# Shaping a minibinder for a Nocardia L,D-transpeptidase

The target, an L,D-transpeptidase family protein from Nocardia, or possibly one domain of it: MTAPAGADRGTLELWQRDRLRRWERTLAVPAWVGAAGISREAREGAAYTPEGTFALTEGFGRLPDVGAKLPYLSVDPSNTWWWVSDTASPLYNQKYQCAEGGCPFDTNLSENLGRTDPQYNYALVIDYNRFPVVPKQGSAFFVHVEAGRPTAGCVAVGDDVMRTLLTTLDPSRKPVIGMYAT

The starting design, a 66-residue minibinder: QEPDLQIYLFDLTDENGEKEYNVVLLVDGELFGFSEITKEEYKEIRRLLEENSDEVLKLLFKIFSR

Predicted starting complex, target first:
Amino acid sequence: MTAPAGADRGTLELWQRDRLRRWERTLAVPAWVGAAGISREAREGAAYTPEGTFALTEGFGRLPDVGAKLPYLSVDPSNTWWWVSDTASPLYNQKYQCAEGGCPFDTNLSENLGRTDPQYNYALVIDYNRFPVVPKQGSAFFVHVEAGRPTAGCVAVGDDVMRTLLTTLDPSRKPVIGMYAT
Amino acid sequence: QEPDLQIYLFDLTDENGEKEYNVVLLVDGELFGFSEITKEEYKEIRRLLEENSDEVLKLLFKIFSR
Repeated sequence: MTAPAGADRGTLELWQRDRLRRWERTLAVPAWVGAAGISREAREGAAYTPEGTFALTEGFGRLPDVGAKLPYLSVDPSNTWWWVSDTASPLYNQKYQCAEGGCPFDTNLSENLGRTDPQYNYALVIDYNRFPVVPKQGSAFFVHVEAGRPTAGCVAVGDDVMRTLLTTLDPSRKPVIGMYAT
Repeated sequence: QEPDLQIYLFDLTDENGEKEYNVVLLVDGELFGFSEITKEEYKEIRRLLEENSDEVLKLLFKIFSR
């Protein structure tokens, strides 16, 4: 993922190394990033995409699993999966399942993953600020379905691109996303 | 004109606390090389970058060709 410095959009490319150890670009598409652009100054409440390289270890979505090779969590309004963005919570920047009203964090500061349509129809978790988690340095960074506008920090692409990523990314190959200002 | 070179060193820490070290080279904003590296290679590349040493590209080309 590359974008000009300060830009709210750029290009997402998929690169795959074949058995001959040659890198091939198999996808190149327009993508939205955070409204403030790609930056190393990640923090909660800022609309920037974190600059760097991070693991892609799991996906989730409101729509049925299209044959993802990564672990895929089905989310919908009835199963009440949250991504916690409450900076005062020990669960900050983690997924958690609880009924609204019974959650051990502020649900007004968190995302019910099953309610975000169409963006969370298909998503990949970007492992920024997860191992370890540092409070206030940013939370809930995903690659997800685009809504025709810049994000609060996620990377957003077409629905067809998300389906391709989910069926292609293989945990045995240790997939990563590089997000770079150019 | 000389190409724009961007070198990214990074480590990934998994749930078990195990670290994996990596290097990326972009040439004019396009991926030229990506490799997992040893902790020793990570430290040496970082040192060469801090010194602005031409030796860093020689080390990177050796890494990407293996």

The target site lay mostly on strands, which carried Trp15, Trp23, the stretch from Glu51 to Ala55, Val176 and the tail from Tyr180 to Thr182. Loops contributed Arg40, Phe131 and Lys174. Every structure and binding effect described here came from computation, not experiment.

A script chose the substitutions, making each round's changes to the best binder so far, called the working design. The starting design had no reliable predicted position on the target.

## Round 1: Phe10→Asp and Glu15→Lys

With Phe10→Asp and Glu15→Lys, predicted binding was far stronger than at the start. The binder now settled into a defined pose. Asp10, on its first strand, formed a salt bridge with the target's Arg40, nestled against Gly52 and Thr53, and hydrogen-bonded to Thr53, including its backbone. Lys15, in a binder loop, rested against the target's Phe131.

A carboxylate suits a positive charge flanked by hydrogen-bond donors, though the credit belonged to the pair. Both substitutions were kept.

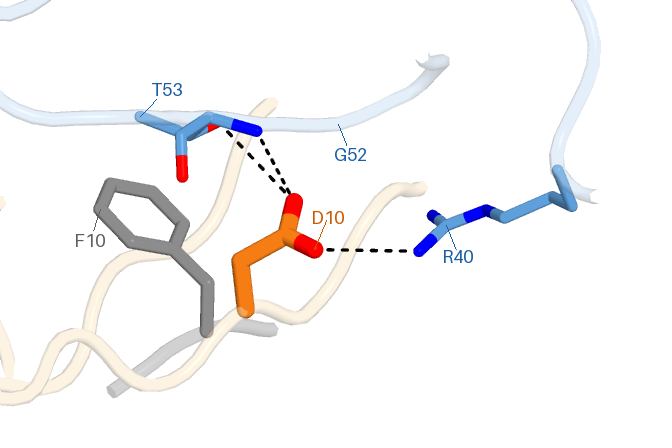
Phe10→Asp beside Arg40, Gly52 and Thr53, with the old side chain gray, the new one orange and target residues blue. Each close-up shows one of several predicted models, with close polar atoms joined by dashes; the description keeps to bonds found in a majority of the models.

## Round 2: Tyr8→Phe and Glu30→Lys

Tyr8→Phe and Glu30→Lys scored better than the working design in the model, and both were carried forward. On the first strand, Tyr8 had hydrogen-bonded to the target's Glu51 and the backbone of Ala181. Phe8 gave up those bonds but still lay against Glu51 and Tyr180, suggesting that the ring mattered more than the hydroxyl. Binder position 30, on the third strand, made no lasting contact either way. The contacts did not explain the gain.

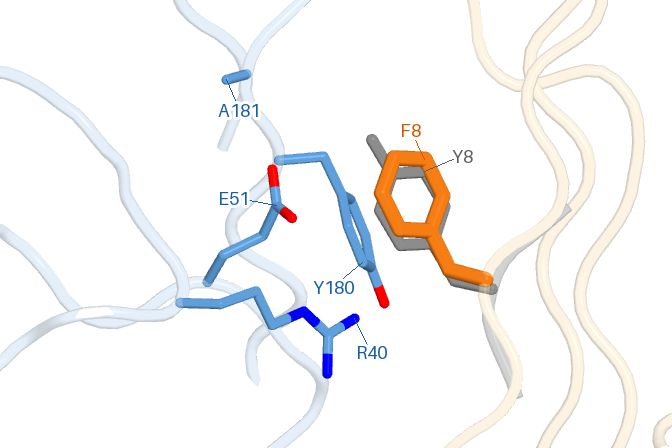
Tyr8→Phe near the target's Arg40, Glu51, Tyr180 and Ala181.

## Round 3: Asp10→Ser and Val24→Ala

The computed consequence of Asp10→Ser and Val24→Ala was a large loss. The variant could no longer be placed reliably and was discarded. Serine is shorter than aspartate and uncharged, so it could not reproduce the salt bridge to the target's Arg40. Val24, on the binder's second strand, had touched the target's Tyr180. This round alone could not apportion the blame.

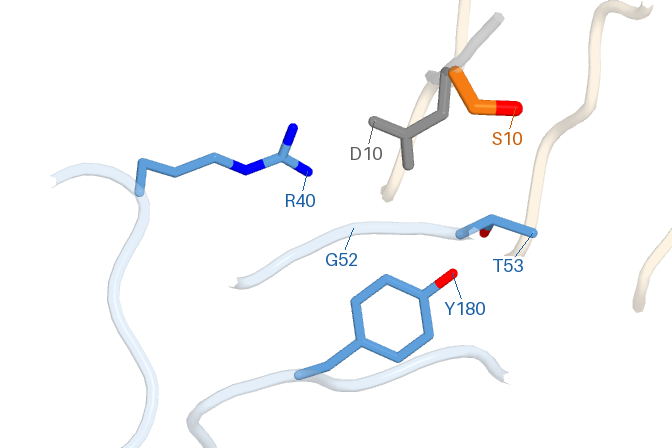
Asp10→Ser overlaid on the earlier design's pose, with the target's Arg40, Gly52, Thr53 and Tyr180.

## Round 4: Phe8→Leu and Asp10→Asn

Phe8→Leu and Asp10→Asn were predicted to hinder binding severely. No dependable pose emerged, and neither was kept. Leucine replaced the flat ring beside the target's Glu51 and Tyr180 with a branched chain, while asparagine removed the charge facing Arg40. Disturbing neighboring anchors on one strand may have been too much.

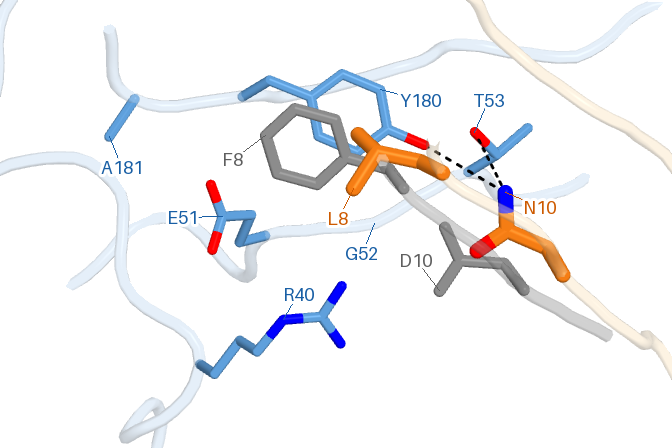
Phe8→Leu and Asp10→Asn among the target's Arg40, Glu51, Gly52, Thr53 and Tyr180.

## Round 5: Val24→Ala

The binder with Val24→Ala alone was predicted to outbind the working design, and replaced it. Alanine still touched the target's Tyr180. Nearby, the binder's Asn22 gained packing and a hydrogen bond with Thr53, while its Phe34 left the target's Trp23 and picked up Thr53.

The smaller side chain plausibly let the binder's sheet seat more snugly. The result also pointed to Asp10→Ser as the likely trouble in round 3.

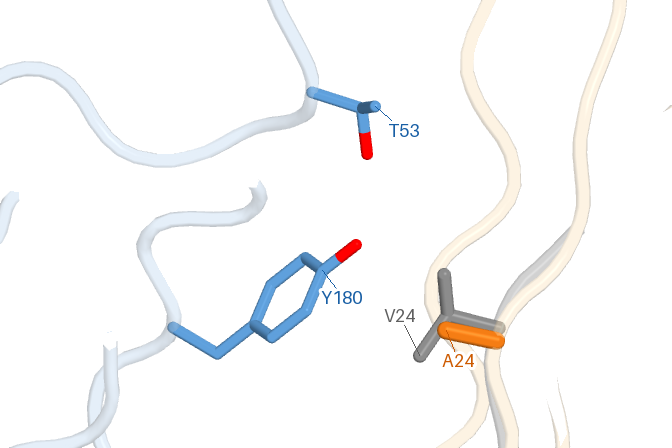
Val24→Ala beside the target's Thr53 and Tyr180.

## Round 6: Phe8→Ser and Leu31→Tyr

Phe8→Ser and Leu31→Tyr left a far poorer predicted binder, with no convincing pose, and were dropped. Serine offered little to replace the ring that had covered the target's Glu51 and Tyr180. On the third strand, Leu31 had leaned on the target's Trp15, where a longer, more polar tyrosine may have fitted badly. Either change could have been responsible.

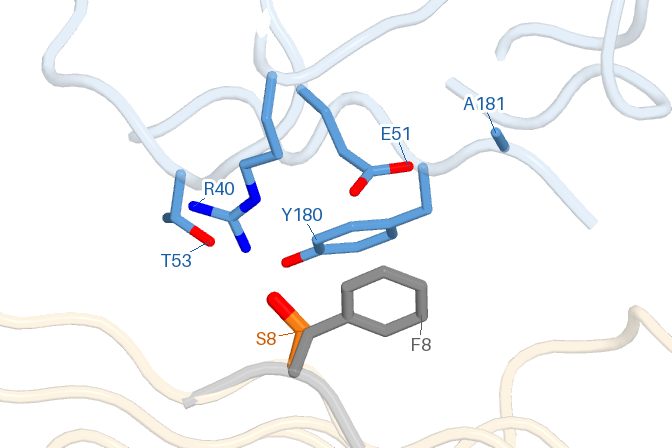
Phe8→Ser superimposed on the earlier design's pose, near the target's Glu51, Tyr180 and Ala181.

## Round 7: Leu12→Ile and Ala24→Ser

Modelled binding was weaker with Leu12→Ile and Ala24→Ser, so the working design stood. Leu12, on the first strand, had touched the target's Phe54, and isoleucine touched both Phe54 and Thr53. Ser24 traded alanine's packing against the target's Tyr180 for a hydrogen bond, and the binder's Phe34 lost Thr53.

A new hydrogen bond need not repay the cost of stripping water from a hydroxyl, though isoleucine's different branching could also have hurt.

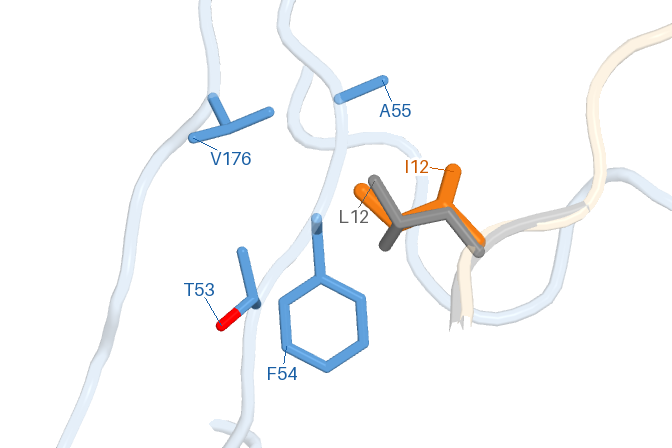
Leu12→Ile with the target's Thr53, Phe54, Ala55 and Val176.

## Round 8: Leu12→Ala and Arg66→Phe

Leu12→Ala and Arg66→Phe fared far worse in the prediction and were set aside. Ala12 no longer held contact with the target's Phe54. Arg66, at the binder's tip, had only grazed the target's Arg17, and phenylalanine found no steady partner. Lost hydrophobic contact at position 12 seemed the likelier cause, although it was not tested alone.

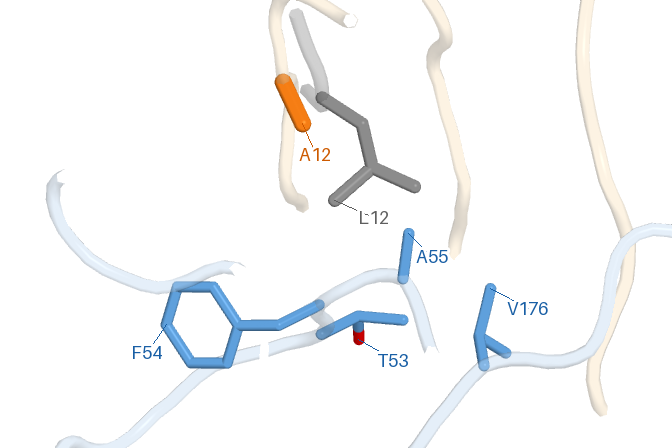
Leu12→Ala near the target's Thr53, Phe54, Ala55 and Val176.

## Round 9: Thr13→Ile and Glu20→Asp

Thr13→Ile and Glu20→Asp made essentially no difference to predicted binding, and the working design was retained. Thr13, on the first strand, had sat against the target's Phe131, which isoleucine only brushed. On the second strand, shortening Glu20 reduced a salt bridge with the target's Lys174 to a glancing touch. Apparently neither contact carried much weight.

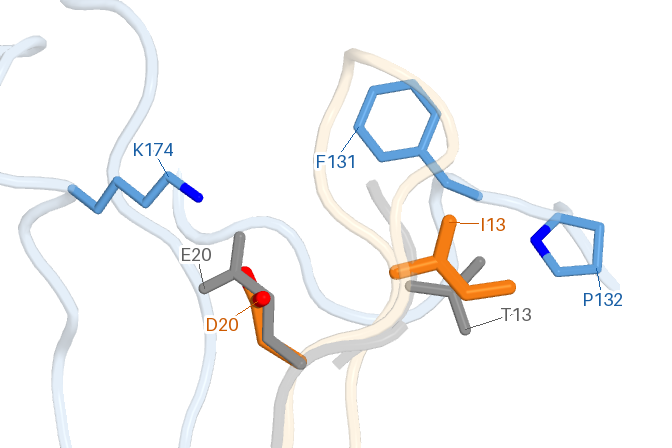
Thr13→Ile and Glu20→Asp with the target's Phe131, Pro132 and Lys174.

## Round 10: Phe34→Tyr and Arg66→Asn

Phe34→Tyr and Arg66→Asn were expected to hinder binding greatly. The pose became unreliable, and both were rejected. Phe34, on the third strand, had lain against the target's Thr53 and Val176, where an added hydroxyl might have lacked room or a partner. Arg66 had scarcely met the target, but it changed in round 8's large loss too, so it could not be cleared.

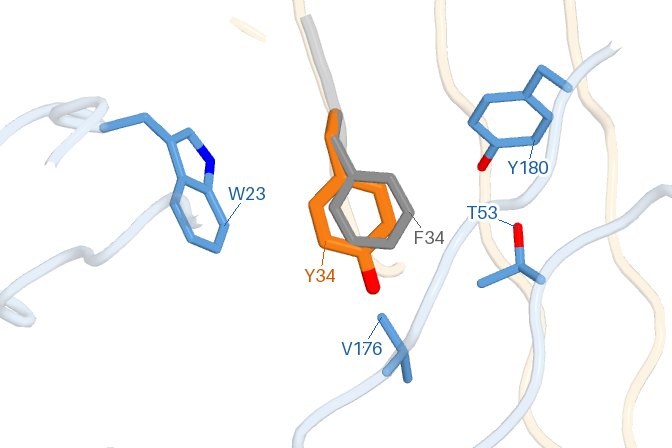
Phe34→Tyr placed on the earlier design's pose, with the target's Trp23, Thr53, Val176 and Tyr180.

## Round 11: Thr13→Tyr

The binder with Thr13→Tyr underperformed the working design in the model and was not kept. Both side chains contacted the target's Phe131, so the contacts offered no explanation. Threonine and the apparently tolerated isoleucine are both compact and β-branched, which may suit this strand position better than a large ring.

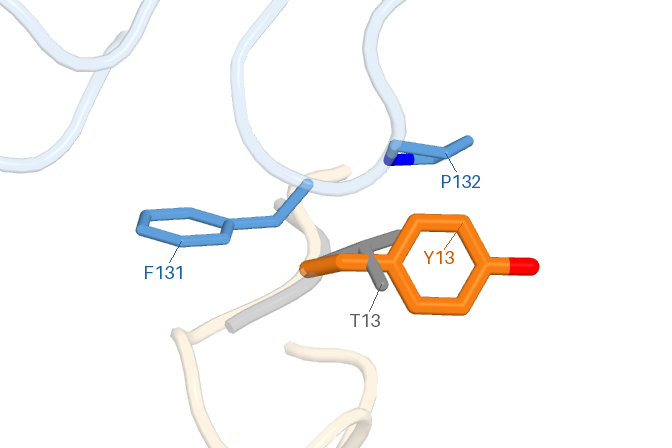
Thr13→Tyr beside the target's Phe131 and Pro132.

## Round 12: Asn22→Phe

Asn22→Phe produced a better predicted binder, which became the working design. On the second strand, Asn22 had touched and hydrogen-bonded to the target's Thr53. Phenylalanine lost the bond but spread across both Thr53 and Val176, the patch that the binder's Phe34 also used.

Burying more nonpolar surface probably outweighed the loss. The salt bridge from the binder's Glu20 to the target's Lys174 also disappeared, again suggesting that it was dispensable.

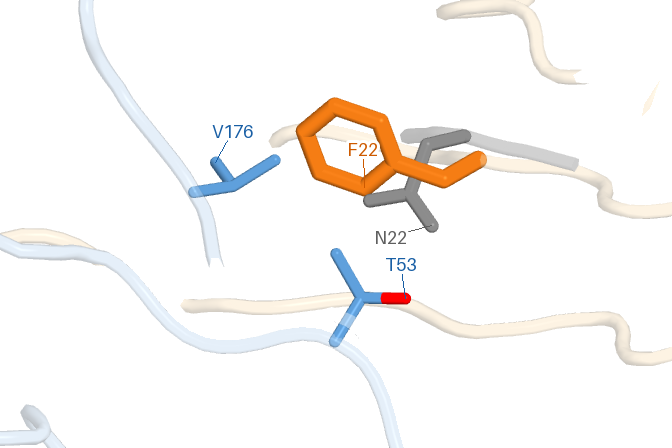
Asn22→Phe next to the target's Thr53 and Val176.

## Round 13: Asp10→Asn

With Asp10→Asn alone, predicted binding was weaker, so aspartate stayed. Asparagine still sat against the target's Gly52 and Thr53 and hydrogen-bonded to Thr53, but it lost the Arg40 salt bridge and the bond to Thr53's backbone. Because the two side chains are nearly the same shape, this was the cleanest evidence that the carboxylate itself mattered.

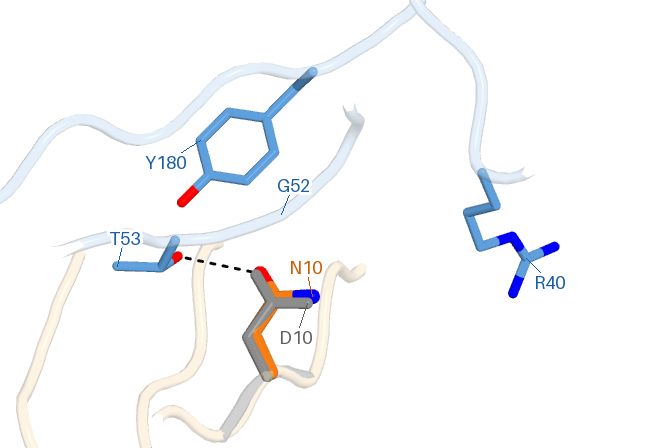
Asp10→Asn with the target's Arg40, Gly52, Thr53 and Tyr180.

## Round 14: Phe8→Gln and Ala24→Arg

Phe8→Gln and Ala24→Arg came out far worse in the model and were discarded. Gln8 kept contact with the target's Tyr180 but lost Glu51. Arg24 touched Tyr180 and hydrogen-bonded to the target's Thr53.

Elsewhere, the binder's Asp10 gained a hydrogen bond to Tyr180 and its Phe34 regained Trp23. However, the binder's Gln6 and Asp10 lost their bonds to the backbones of Ala181 and Thr53 respectively, and its Leu26 left Tyr180. A bulky arginine, a missing ring or both may have shifted the sheet out of its seat.

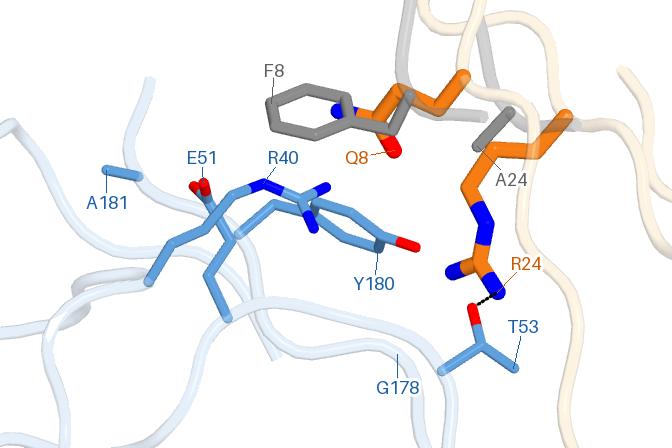
Phe8→Gln and Ala24→Arg among the target's Arg40, Glu51, Thr53, Tyr180 and Ala181.

## Round 15: Gln6→Phe

Gln6→Phe brought a large loss in computed binding and was not adopted. Gln6, early in the first strand, had hydrogen-bonded to the backbone of the target's Ala181 and touched Thr182. Phenylalanine kept only the Thr182 contact, and a new contact between the binder's Leu26 and the target's Thr2 did not compensate. This spot apparently called for a polar side chain able to engage the backbone.

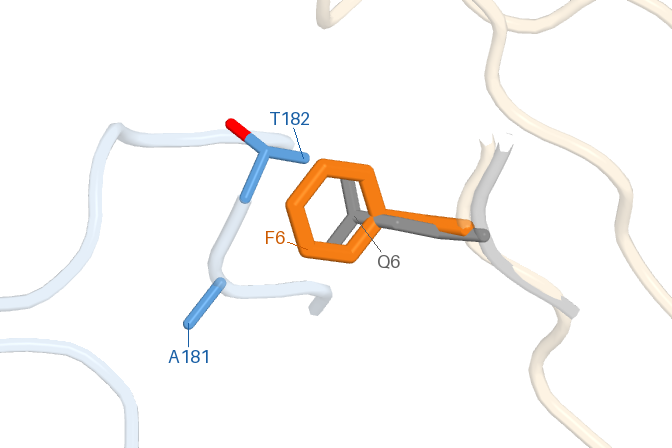
Gln6→Phe beside the target's Ala181 and Thr182.

## Round 16: Asp10→Asn and Phe34→Gln

Asp10→Asn and Phe34→Gln were predicted to hinder binding severely, leaving no trustworthy pose, and neither was kept. Asn10 alone had cost less and preserved the pose in round 13. The further damage therefore pointed to Gln34, which put a polar amide where a ring had covered the target's Thr53 and Val176.

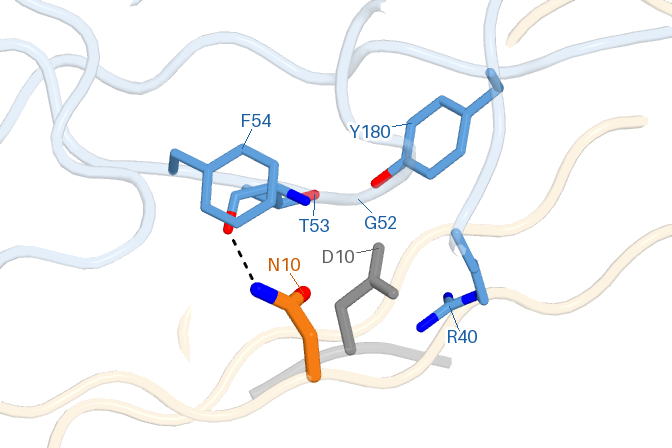
Asp10→Asn near the target's Arg40, Gly52, Thr53, Phe54 and Tyr180.

## The final design

The best design overall was the one from round 12: QEPDLQIFLDDLTDKNGEKEYFVALLVDGKLFGFSEITKEEYKEIRRLLEENSDEVLKLLFKIFSR

It carried Tyr8→Phe, Phe10→Asp, Glu15→Lys, Asn22→Phe, Val24→Ala and Glu30→Lys. Its modelled interface was confident, and its predicted binding far exceeded the starting design's.

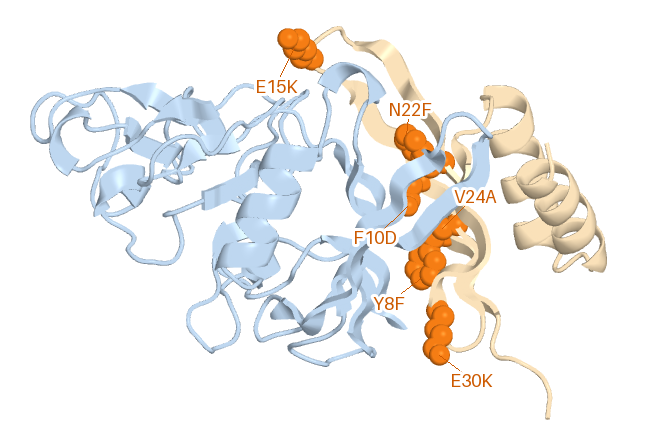
The final complex, with the target pale blue, the binder pale orange and side chains changed from the start as orange spheres.

## What this target wants

The predictions favored a binder sheet combining well-placed polar anchors with nonpolar packing. The anchors were Asp10, facing the target's Arg40 and Thr53, and Gln6, reaching the backbone of Ala181. Neutralizing the first or putting a ring in place of the second was costly.

For packing, the model preferred phenylalanine at binder position 22 and a small alanine at 24, against the target's Tyr180. Evidence from paired substitutions also supported Phe8 beside the target's Glu51 and Tyr180, Leu12 against Phe54, and Phe34 sharing the Thr53 and Val176 patch with Phe22. The binder's Lys15, Leu26 and Leu31 met the target's Phe131, Tyr180 and Trp15 respectively, though none was tested alone.

The predictions argued against tyrosine at binder position 13 and, less cleanly, against losing the ring at 8, shrinking 12, or putting polar groups at 24 and 34. They gave little reason to protect the salt bridge to the target's Lys174, or to add a hydrogen bond at the expense of a snug nonpolar fit.